Designing a minibinder against a DNA methyltransferase, one replacement at a time

The target is a class I SAM-dependent DNA methyltransferase from Alphaproteobacteria, possibly one domain of it: MGKETGPEAILPSYEAEAAGWAQTRNQELWERPALEACVAGRAPGLRVLDLGCGSGQPIAEWFVARGDHVTGVDGAAAMVEEARRRVPRMEVIHADMRGLSLGQSFDIILAFNSFFHLSPDDQRAMFPVFAAHAAADARLLFTSGPDEGEAFGTVGDSPVYHASLAPRDYRAAMNAAGFEVIWFRPEDAELRGHSVWLARFRG
The binder is an 83-residue minibinder, and its starting sequence is: MSEAEKIERFWRELVELGRAFREGRVSEDEKRERYAALIRKYMGIPVSPEEARAMSASEVFDIVRRHWPGFDRNYLYLLLWRK

Enzymes of this class move a methyl group from the cofactor SAM onto DNA. The site combines several surfaces of the target. Strand residues Gly149 to Val155 and Val160 to Ser164 offer backbone and small or nonpolar side chains. Nearby loops carry acidic Asp147, Glu148 and Glu187, and basic Arg192 beside His194. The starting binder meets them with helix 1 (Trp11, Val15, Arg19, Arg22), helix 5 (Tyr75, Tyr77) and nearby loop residues (Asp72, Trp81, Lys83).

Nothing here is measured: the structures are predicted, and each effect on binding is a computer's estimate from the modelled interface. Each mutant is compared with the template, the best design so far, which at first is the starting binder.

1. What happens when leucine 79 to asparagine puts a polar side chain on helix 5? The mutant is predicted to strongly destabilize the complex, so the template stays. Leucine 79 has no lasting contact with the target, and the model cannot place the mutant reliably. Perhaps this leucine supports the binder's own packing, which a polar side chain would disturb.

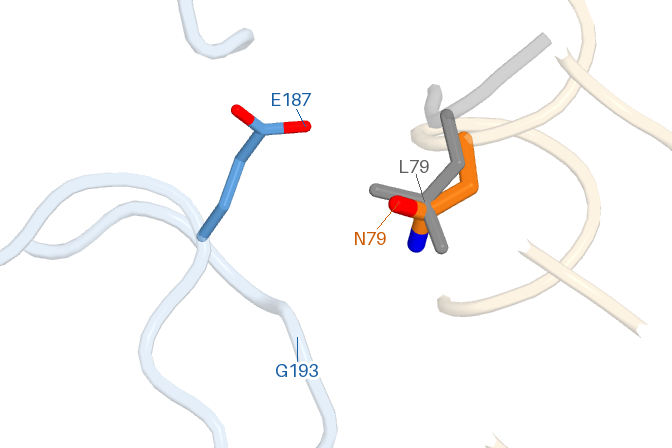
Leucine 79 to asparagine, with the old side chain in gray, the new one in orange and the target's Glu187 and Gly193 in blue. Each close-up shows one of several predicted models, with close polar atoms joined by dashes; the description keeps to bonds found in a majority of the models.

2. Can helix 5 take two acids at once, asparagine 74 to aspartate and leucine 78 to glutamate? This pair is predicted to destabilize the complex severely, and the template is kept. Asparagine 74 only grazes the target's Phe116 and His162, while leucine 78 has no steady contact. The mutant has no dependable predicted pose. Adding two negative charges near a partly nonpolar surface may be costly, but the pair cannot show which one matters.

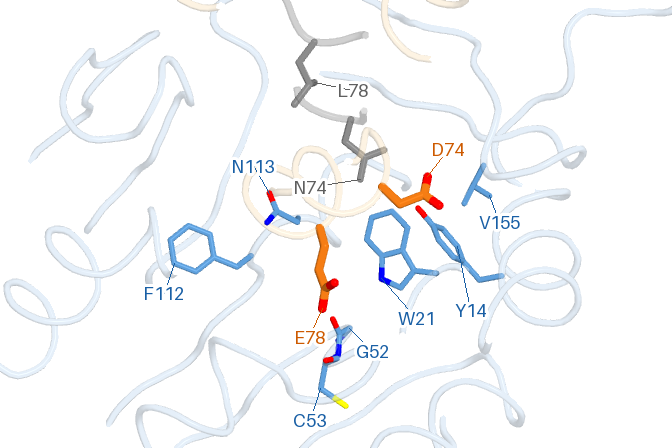
Asparagine 74 to aspartate and leucine 78 to glutamate, laid onto the earlier design's pose, near the target's Phe112, Asn113 and Val155.

3. How does helix 1 fare with arginine 19 to tryptophan? Badly: the replacement is predicted to destabilize the complex by a large margin, and the template does not change. Arginine 19 forms a salt bridge with the target's Glu187 and also hydrogen-bonds to that residue's backbone. Tryptophan has no positive charge to offer the acid, a likely reason for the loss, though the mutant's own contacts cannot be read with confidence.

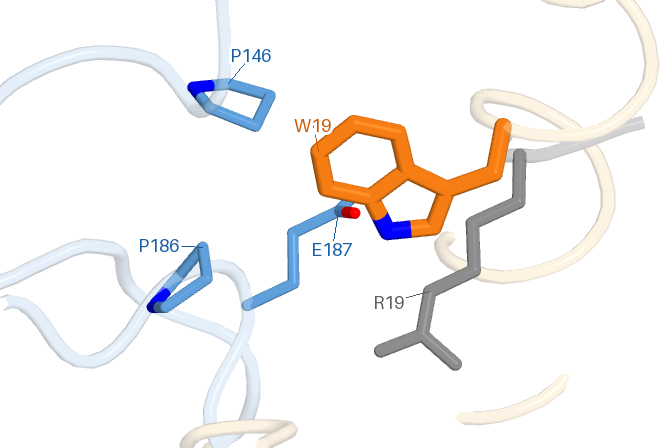
Arginine 19 to tryptophan, laid onto the earlier design's pose, with the target's Pro146, Pro186 and Glu187.

4. Is one aromatic as good as another in the loop after helix 5, where tryptophan 81 to tyrosine is tried? The model says no, and the mutant is predicted to strongly destabilize the complex; the template remains. Tryptophan 81 lies against the target's Gly145, Pro146, Gly149, Glu150 and Ser164. Tyrosine is smaller and may cover less of that surface, but its pose is too uncertain to confirm this.

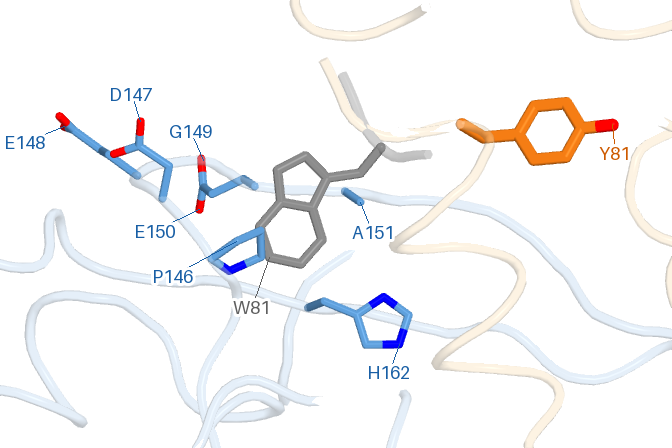
Tryptophan 81 to tyrosine, with the target's Pro146, Gly149, Glu150 and His162.

5. What if tryptophan 11 to arginine on helix 1 is joined by arginine 73 to valine on helix 5? Together they are predicted to stabilize the complex, and this mutant becomes the template. Tryptophan 11 covers the target's Arg192 and Gly193; arginine 11 still lies against Arg192, despite the matching charge. Valine 73 gains a light touch on the target's Val155, a plausible nonpolar match, but the two effects are not separated.

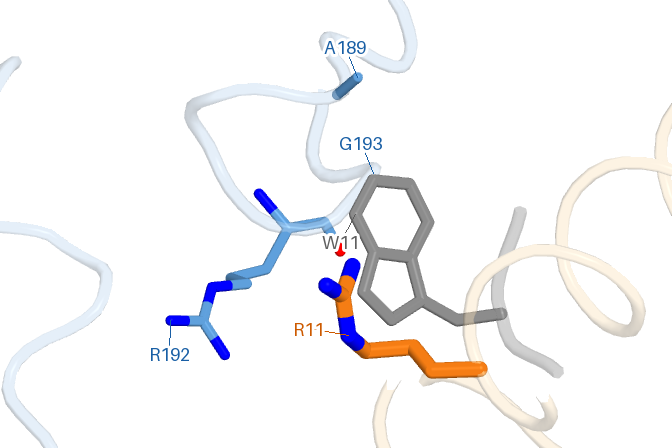
Tryptophan 11 to arginine, beside the target's Ala189, Arg192 and Gly193.

6. Does helix 4 need its aromatic ring, or will phenylalanine 61 to leucine do? The replacement is predicted to destabilize the complex greatly, so the template is retained. Phenylalanine 61 brushes the target's Thr154, and leucine loses even that. Asparagine 74 also loses a hydrogen bond to His162, while arginines 19 and 65 gain hydrogen bonds to the backbone of Glu187 and to Thr154. These modest shifts do not fully explain so large an effect.

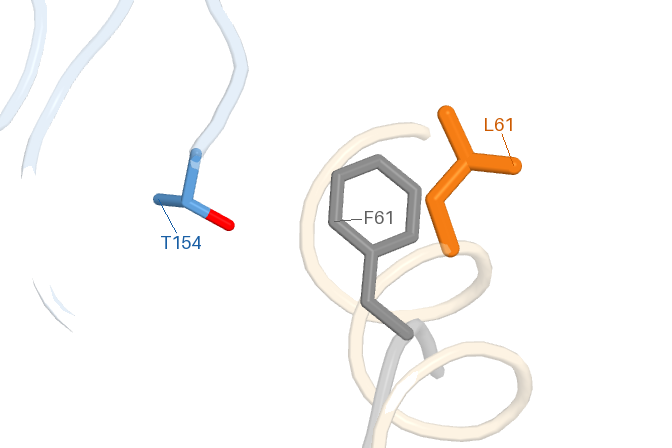
Phenylalanine 61 to leucine, near the target's Thr154.

7. Would a small polar residue serve on helix 5, in asparagine 74 to aspartate with leucine 78 to serine? This mutant too is predicted to be strongly destabilizing, and the template stands. In it, asparagine 74 packs against the target's Phe116 and hydrogen-bonds to His162, while leucine 78 lightly touches Pro146. The mutant's pose is unreliable. Serine's polarity suits a proline poorly, which may contribute, though aspartate 74 could share the blame.

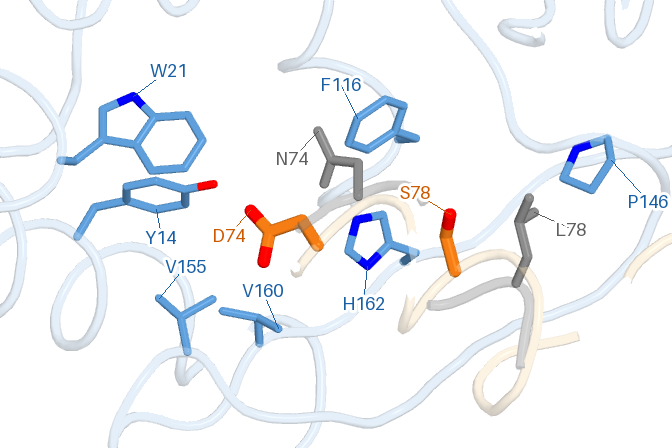
Asparagine 74 to aspartate and leucine 78 to serine, laid onto the earlier design's pose, with the target's Phe116, Pro146 and His162.

8. Tyrosine 75 to leucine removes a ring and a hydroxyl from helix 5; what does that do? It is predicted to stabilize the complex, and leucine 75 enters the template. Tyrosine 75 hydrogen-bonds to the backbone of the target's Arg192 and packs against Arg192 and His194. Leucine keeps only His194. With fewer contacts after the change, the contacts do not explain the gain.

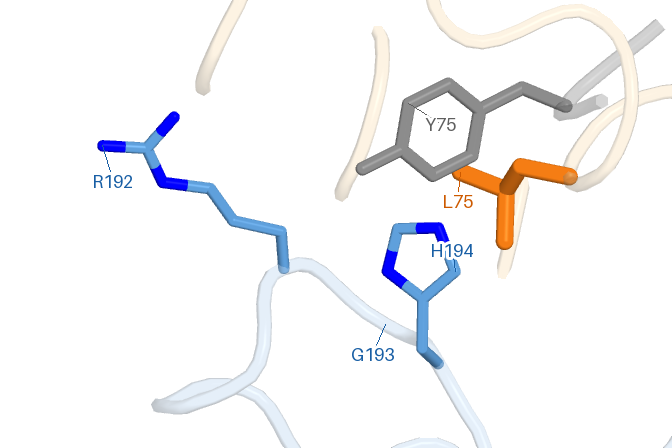
Tyrosine 75 to leucine, with the target's Arg192, Gly193 and His194.

9. What follows from aspartate 72 to glutamate in the loop before helix 5, paired with tyrosine 77 to leucine on the helix? The pair is predicted to stabilize the complex, and both replacements are carried forward. Glutamate 72 trades a hydrogen bond to the target's His194 for packing there and a salt bridge with Arg192, a sensible match of opposite charges. Leucine 77 keeps Ala151, Val160 and His162 but gives up Gly153 and a hydrogen bond to the backbone of Thr154. Asparagine 74 gains a hydrogen bond to Asn113. Neither replacement can be credited alone.

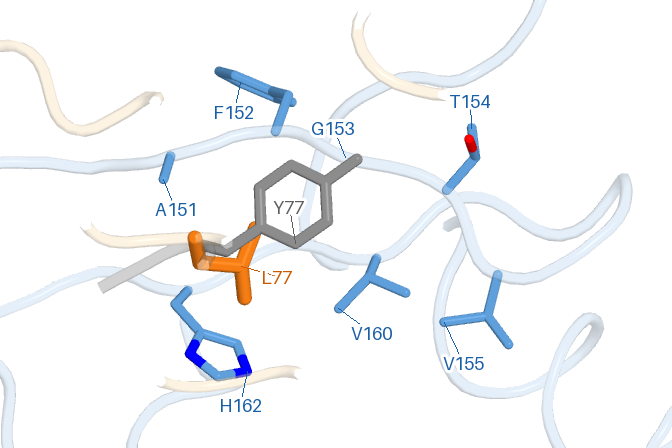
Tyrosine 77 to leucine, with the target's Ala151, Thr154, Val160 and His162.

10. Can the end of helix 5 and the loop beyond it be trimmed, with leucine 80 to alanine and tryptophan 81 to isoleucine? The model sees almost no change in stability, and the template is kept. Isoleucine 81 holds the target's Gly149, Glu150, His162 and Ala163 but loses Gly145, Pro146, Ala151 and Ser164. Alanine 80 keeps slight touches on Glu150 and Ala151. Glutamate 72 newly packs against Trp30, which may offset some of the loss.

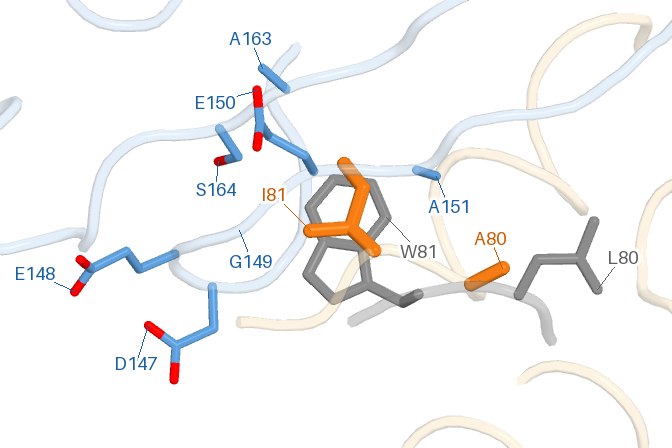
Leucine 80 to alanine and tryptophan 81 to isoleucine, with the target's Gly149, Glu150, Ala151 and Ala163.

11. Leucine 79 to methionine keeps helix 5 nonpolar at this position; is that enough? It is not, for the mutant is predicted to destabilize the complex strongly, and the template is unchanged. Methionine 79 gains contacts with the target's Pro146 and Glu187, yet asparagine 74 loses its hydrogen bond to Asn113 and tryptophan 81 loses Gly145. As with asparagine here, a disturbed fit within the binder is possible but unproven.

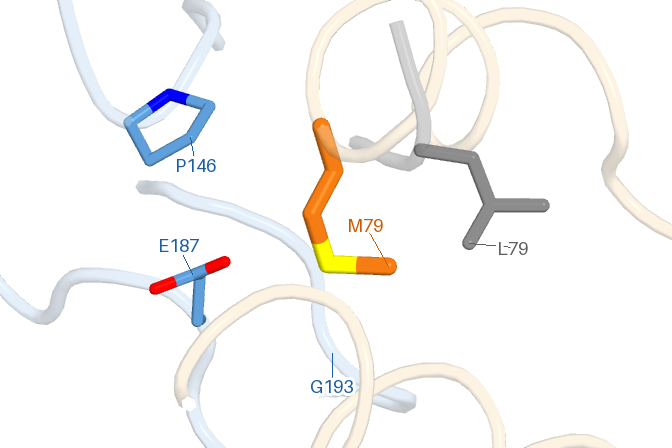
Leucine 79 to methionine, with the old binder laid onto the new pose, near the target's Pro146, Glu187 and Gly193.

12. How do asparagine 74 to aspartate and tryptophan 81 to isoleucine combine? They are predicted to destabilize the complex, and the template holds. Aspartate 74 keeps the target's Phe116 and hydrogen-bonds to His194, but loses the hydrogen bond to Asn113. Isoleucine 81 retains only Gly149 from tryptophan's broad set of contacts. Its smaller side chain may explain part of the loss.

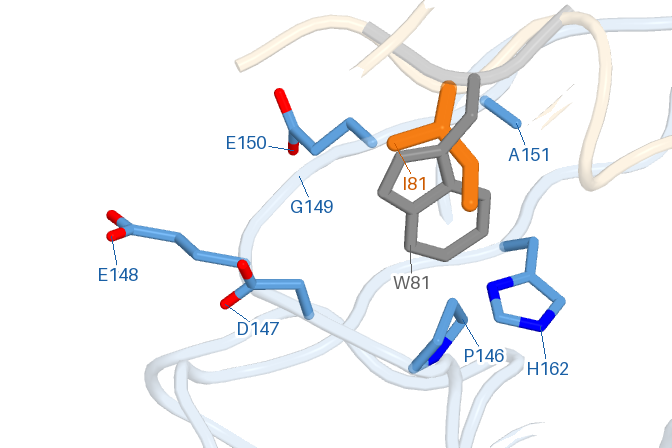
Tryptophan 81 to isoleucine, with the target's Pro146, Gly149, Glu150 and His162.

13. And if isoleucine replaces tryptophan 81 while glutamate 72 goes to aspartate? This mutant is predicted to destabilize the complex heavily, so nothing is carried forward. Aspartate 72 hydrogen-bonds to the target's His194 but loses the salt bridge with Arg192. Isoleucine 81 keeps Gly149, Glu150 and Ala151 only. Leucine 78 swaps Pro146 for Phe116 and Ser144. Less favorable charge pairing and lost contact area could both contribute.

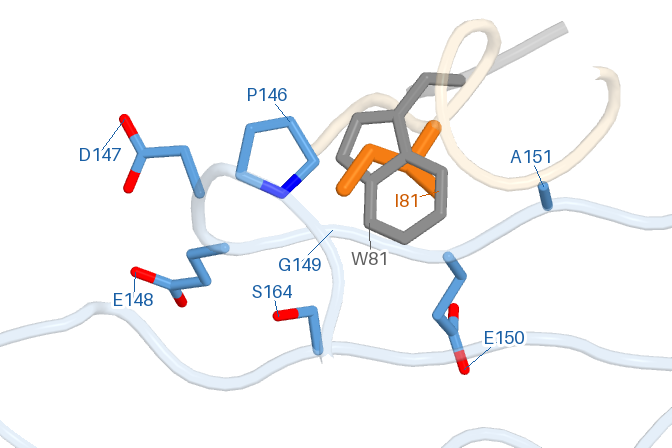
Tryptophan 81 to isoleucine, with the target's Pro146, Gly149, Glu150 and Ala151.

14. What if tryptophan 81 stays and both polar neighbors become aspartate, glutamate 72 to aspartate and asparagine 74 to aspartate? Predicted stability is essentially level with the template, which remains in place. Both aspartates hydrogen-bond to the target's His194, while the salt bridge with Arg192 and the hydrogen bond to Asn113 disappear. Tryptophan 81 gains packing on Glu148 and a hydrogen bond to its backbone, perhaps balancing those losses.

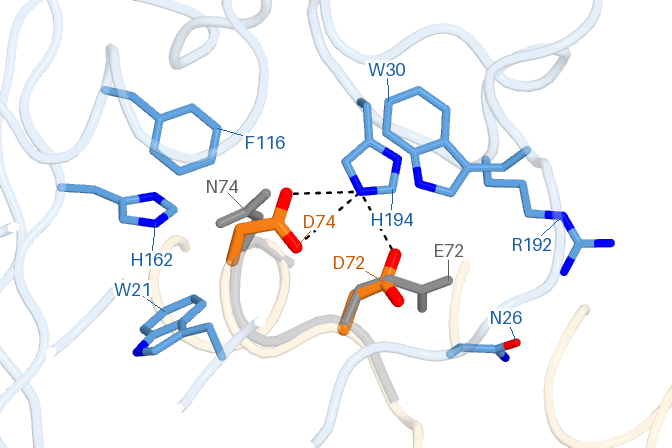
Glutamate 72 to aspartate and asparagine 74 to aspartate, with the target's Asn26, Phe116, Arg192 and His194.

15. Can helix 5 go smaller still, with leucine 77 to alanine, while lysine 83 to glutamate reverses a charge at the chain's end? The pair is predicted to destabilize the complex, and the template is kept. Alanine 77 holds the target's His162 but loses Ala151 and Val160, as its small size would suggest. Lysine 83 only skims Glu148 and Gly149; glutamate 83 makes a backbone-to-backbone hydrogen bond with Glu150. The two effects remain entangled.

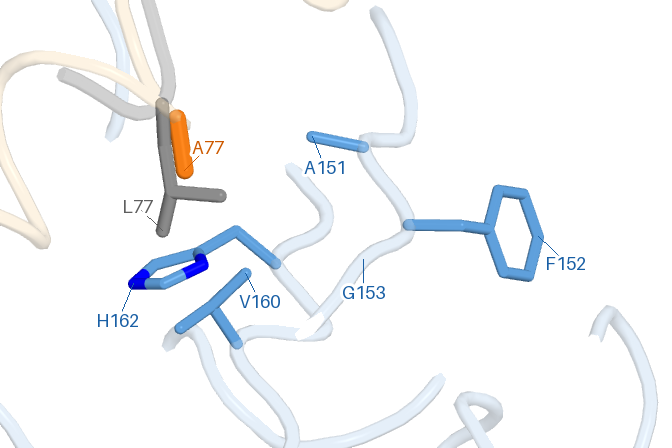
Leucine 77 to alanine, with the target's Ala151, Val160 and His162.

16. Does isoleucine 7 to methionine on helix 1 change the picture when tryptophan 81 to isoleucine comes with it? The mutant is predicted to be strongly destabilizing, and the template survives. Residue 7 has no steady target contact before or after. Isoleucine 81 keeps the target's Gly149, Glu150 and Ala151 but loses the rest, while arginine 82 gains a salt bridge with Glu4. The contacts do not show what methionine 7 adds to the loss.

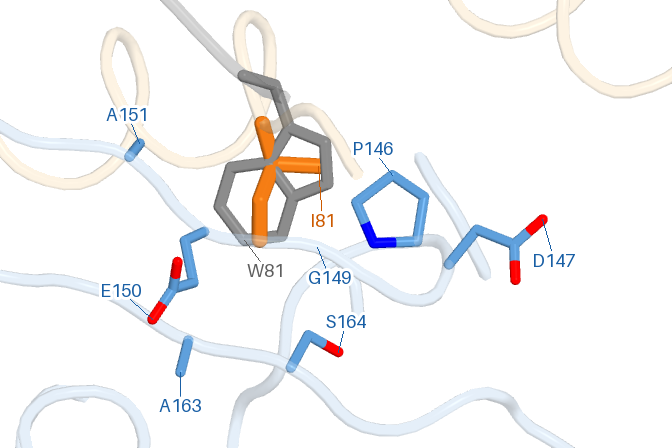
Tryptophan 81 to isoleucine, with the target's Pro146, Gly149, Glu150 and Ala163.

17. What does tryptophan 81 to isoleucine do by itself? It is predicted to destabilize the complex, and the template is not replaced. Isoleucine only grazes the target's Glu150 and Ala151, and leucine 78 loses Pro146. A smaller side chain without an aromatic ring probably covers this surface less well.

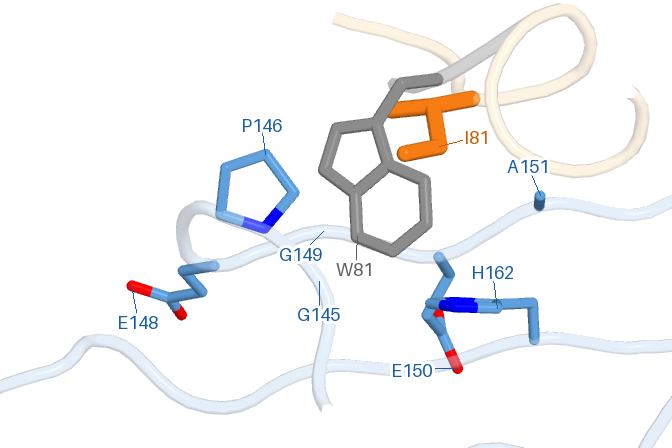
Tryptophan 81 to isoleucine, with the target's Gly145, Pro146, Glu150 and His162.

The best design is therefore the template set in the ninth paragraph. It carries arginine 11, glutamate 72, valine 73, leucine 75 and leucine 77, and is predicted to form a far more stable complex than the starting binder: MSEAEKIERFRRELVELGRAFREGRVSEDEKRERYAALIRKYMGIPVSPEEARAMSASEVFDIVRRHWPGFEVNLLLLLLWRK

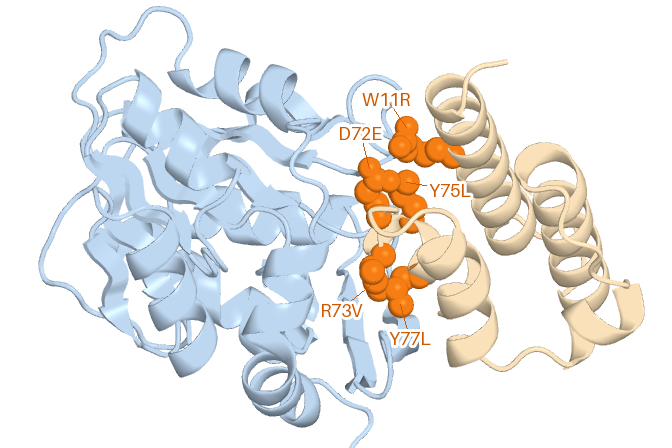
The whole final complex, with the target in pale blue, the binder in pale orange and the side chains that differ from the start as orange spheres.

What does this target want from a binder? The predictions favor a large aromatic at position 81, where tryptophan spreads over the target's Gly145 to Ala151 and His162 to Ser164. Tyrosine and isoleucine each fare worse there alone, although isoleucine is about level when alanine 80 accompanies it.

On helix 1, the predictions favor a positive charge at position 19, facing Glu187; arginine 22 pairs with the same acid but is never varied. On helix 5, they favor leucine at 75, beside His194. Leucine also sits well at 77, against Ala151, Val160 and His162, though it arrives with glutamate 72, and alanine there is tested only alongside a second change. Valine 73 and arginine 11 likewise come as a pair.

An acid at 72 can reach Arg192 or His194. Glutamate is in the best design, but aspartate is about level when aspartate 74 joins it. Position 74 suits a polar side chain that can hydrogen-bond.

The predictions advise against replacing phenylalanine 61 with leucine, or leucine 79 with asparagine or methionine, even where direct contacts are few. They also caution against polar or acidic residues at 78, with some doubt, because both such mutants also change position 74.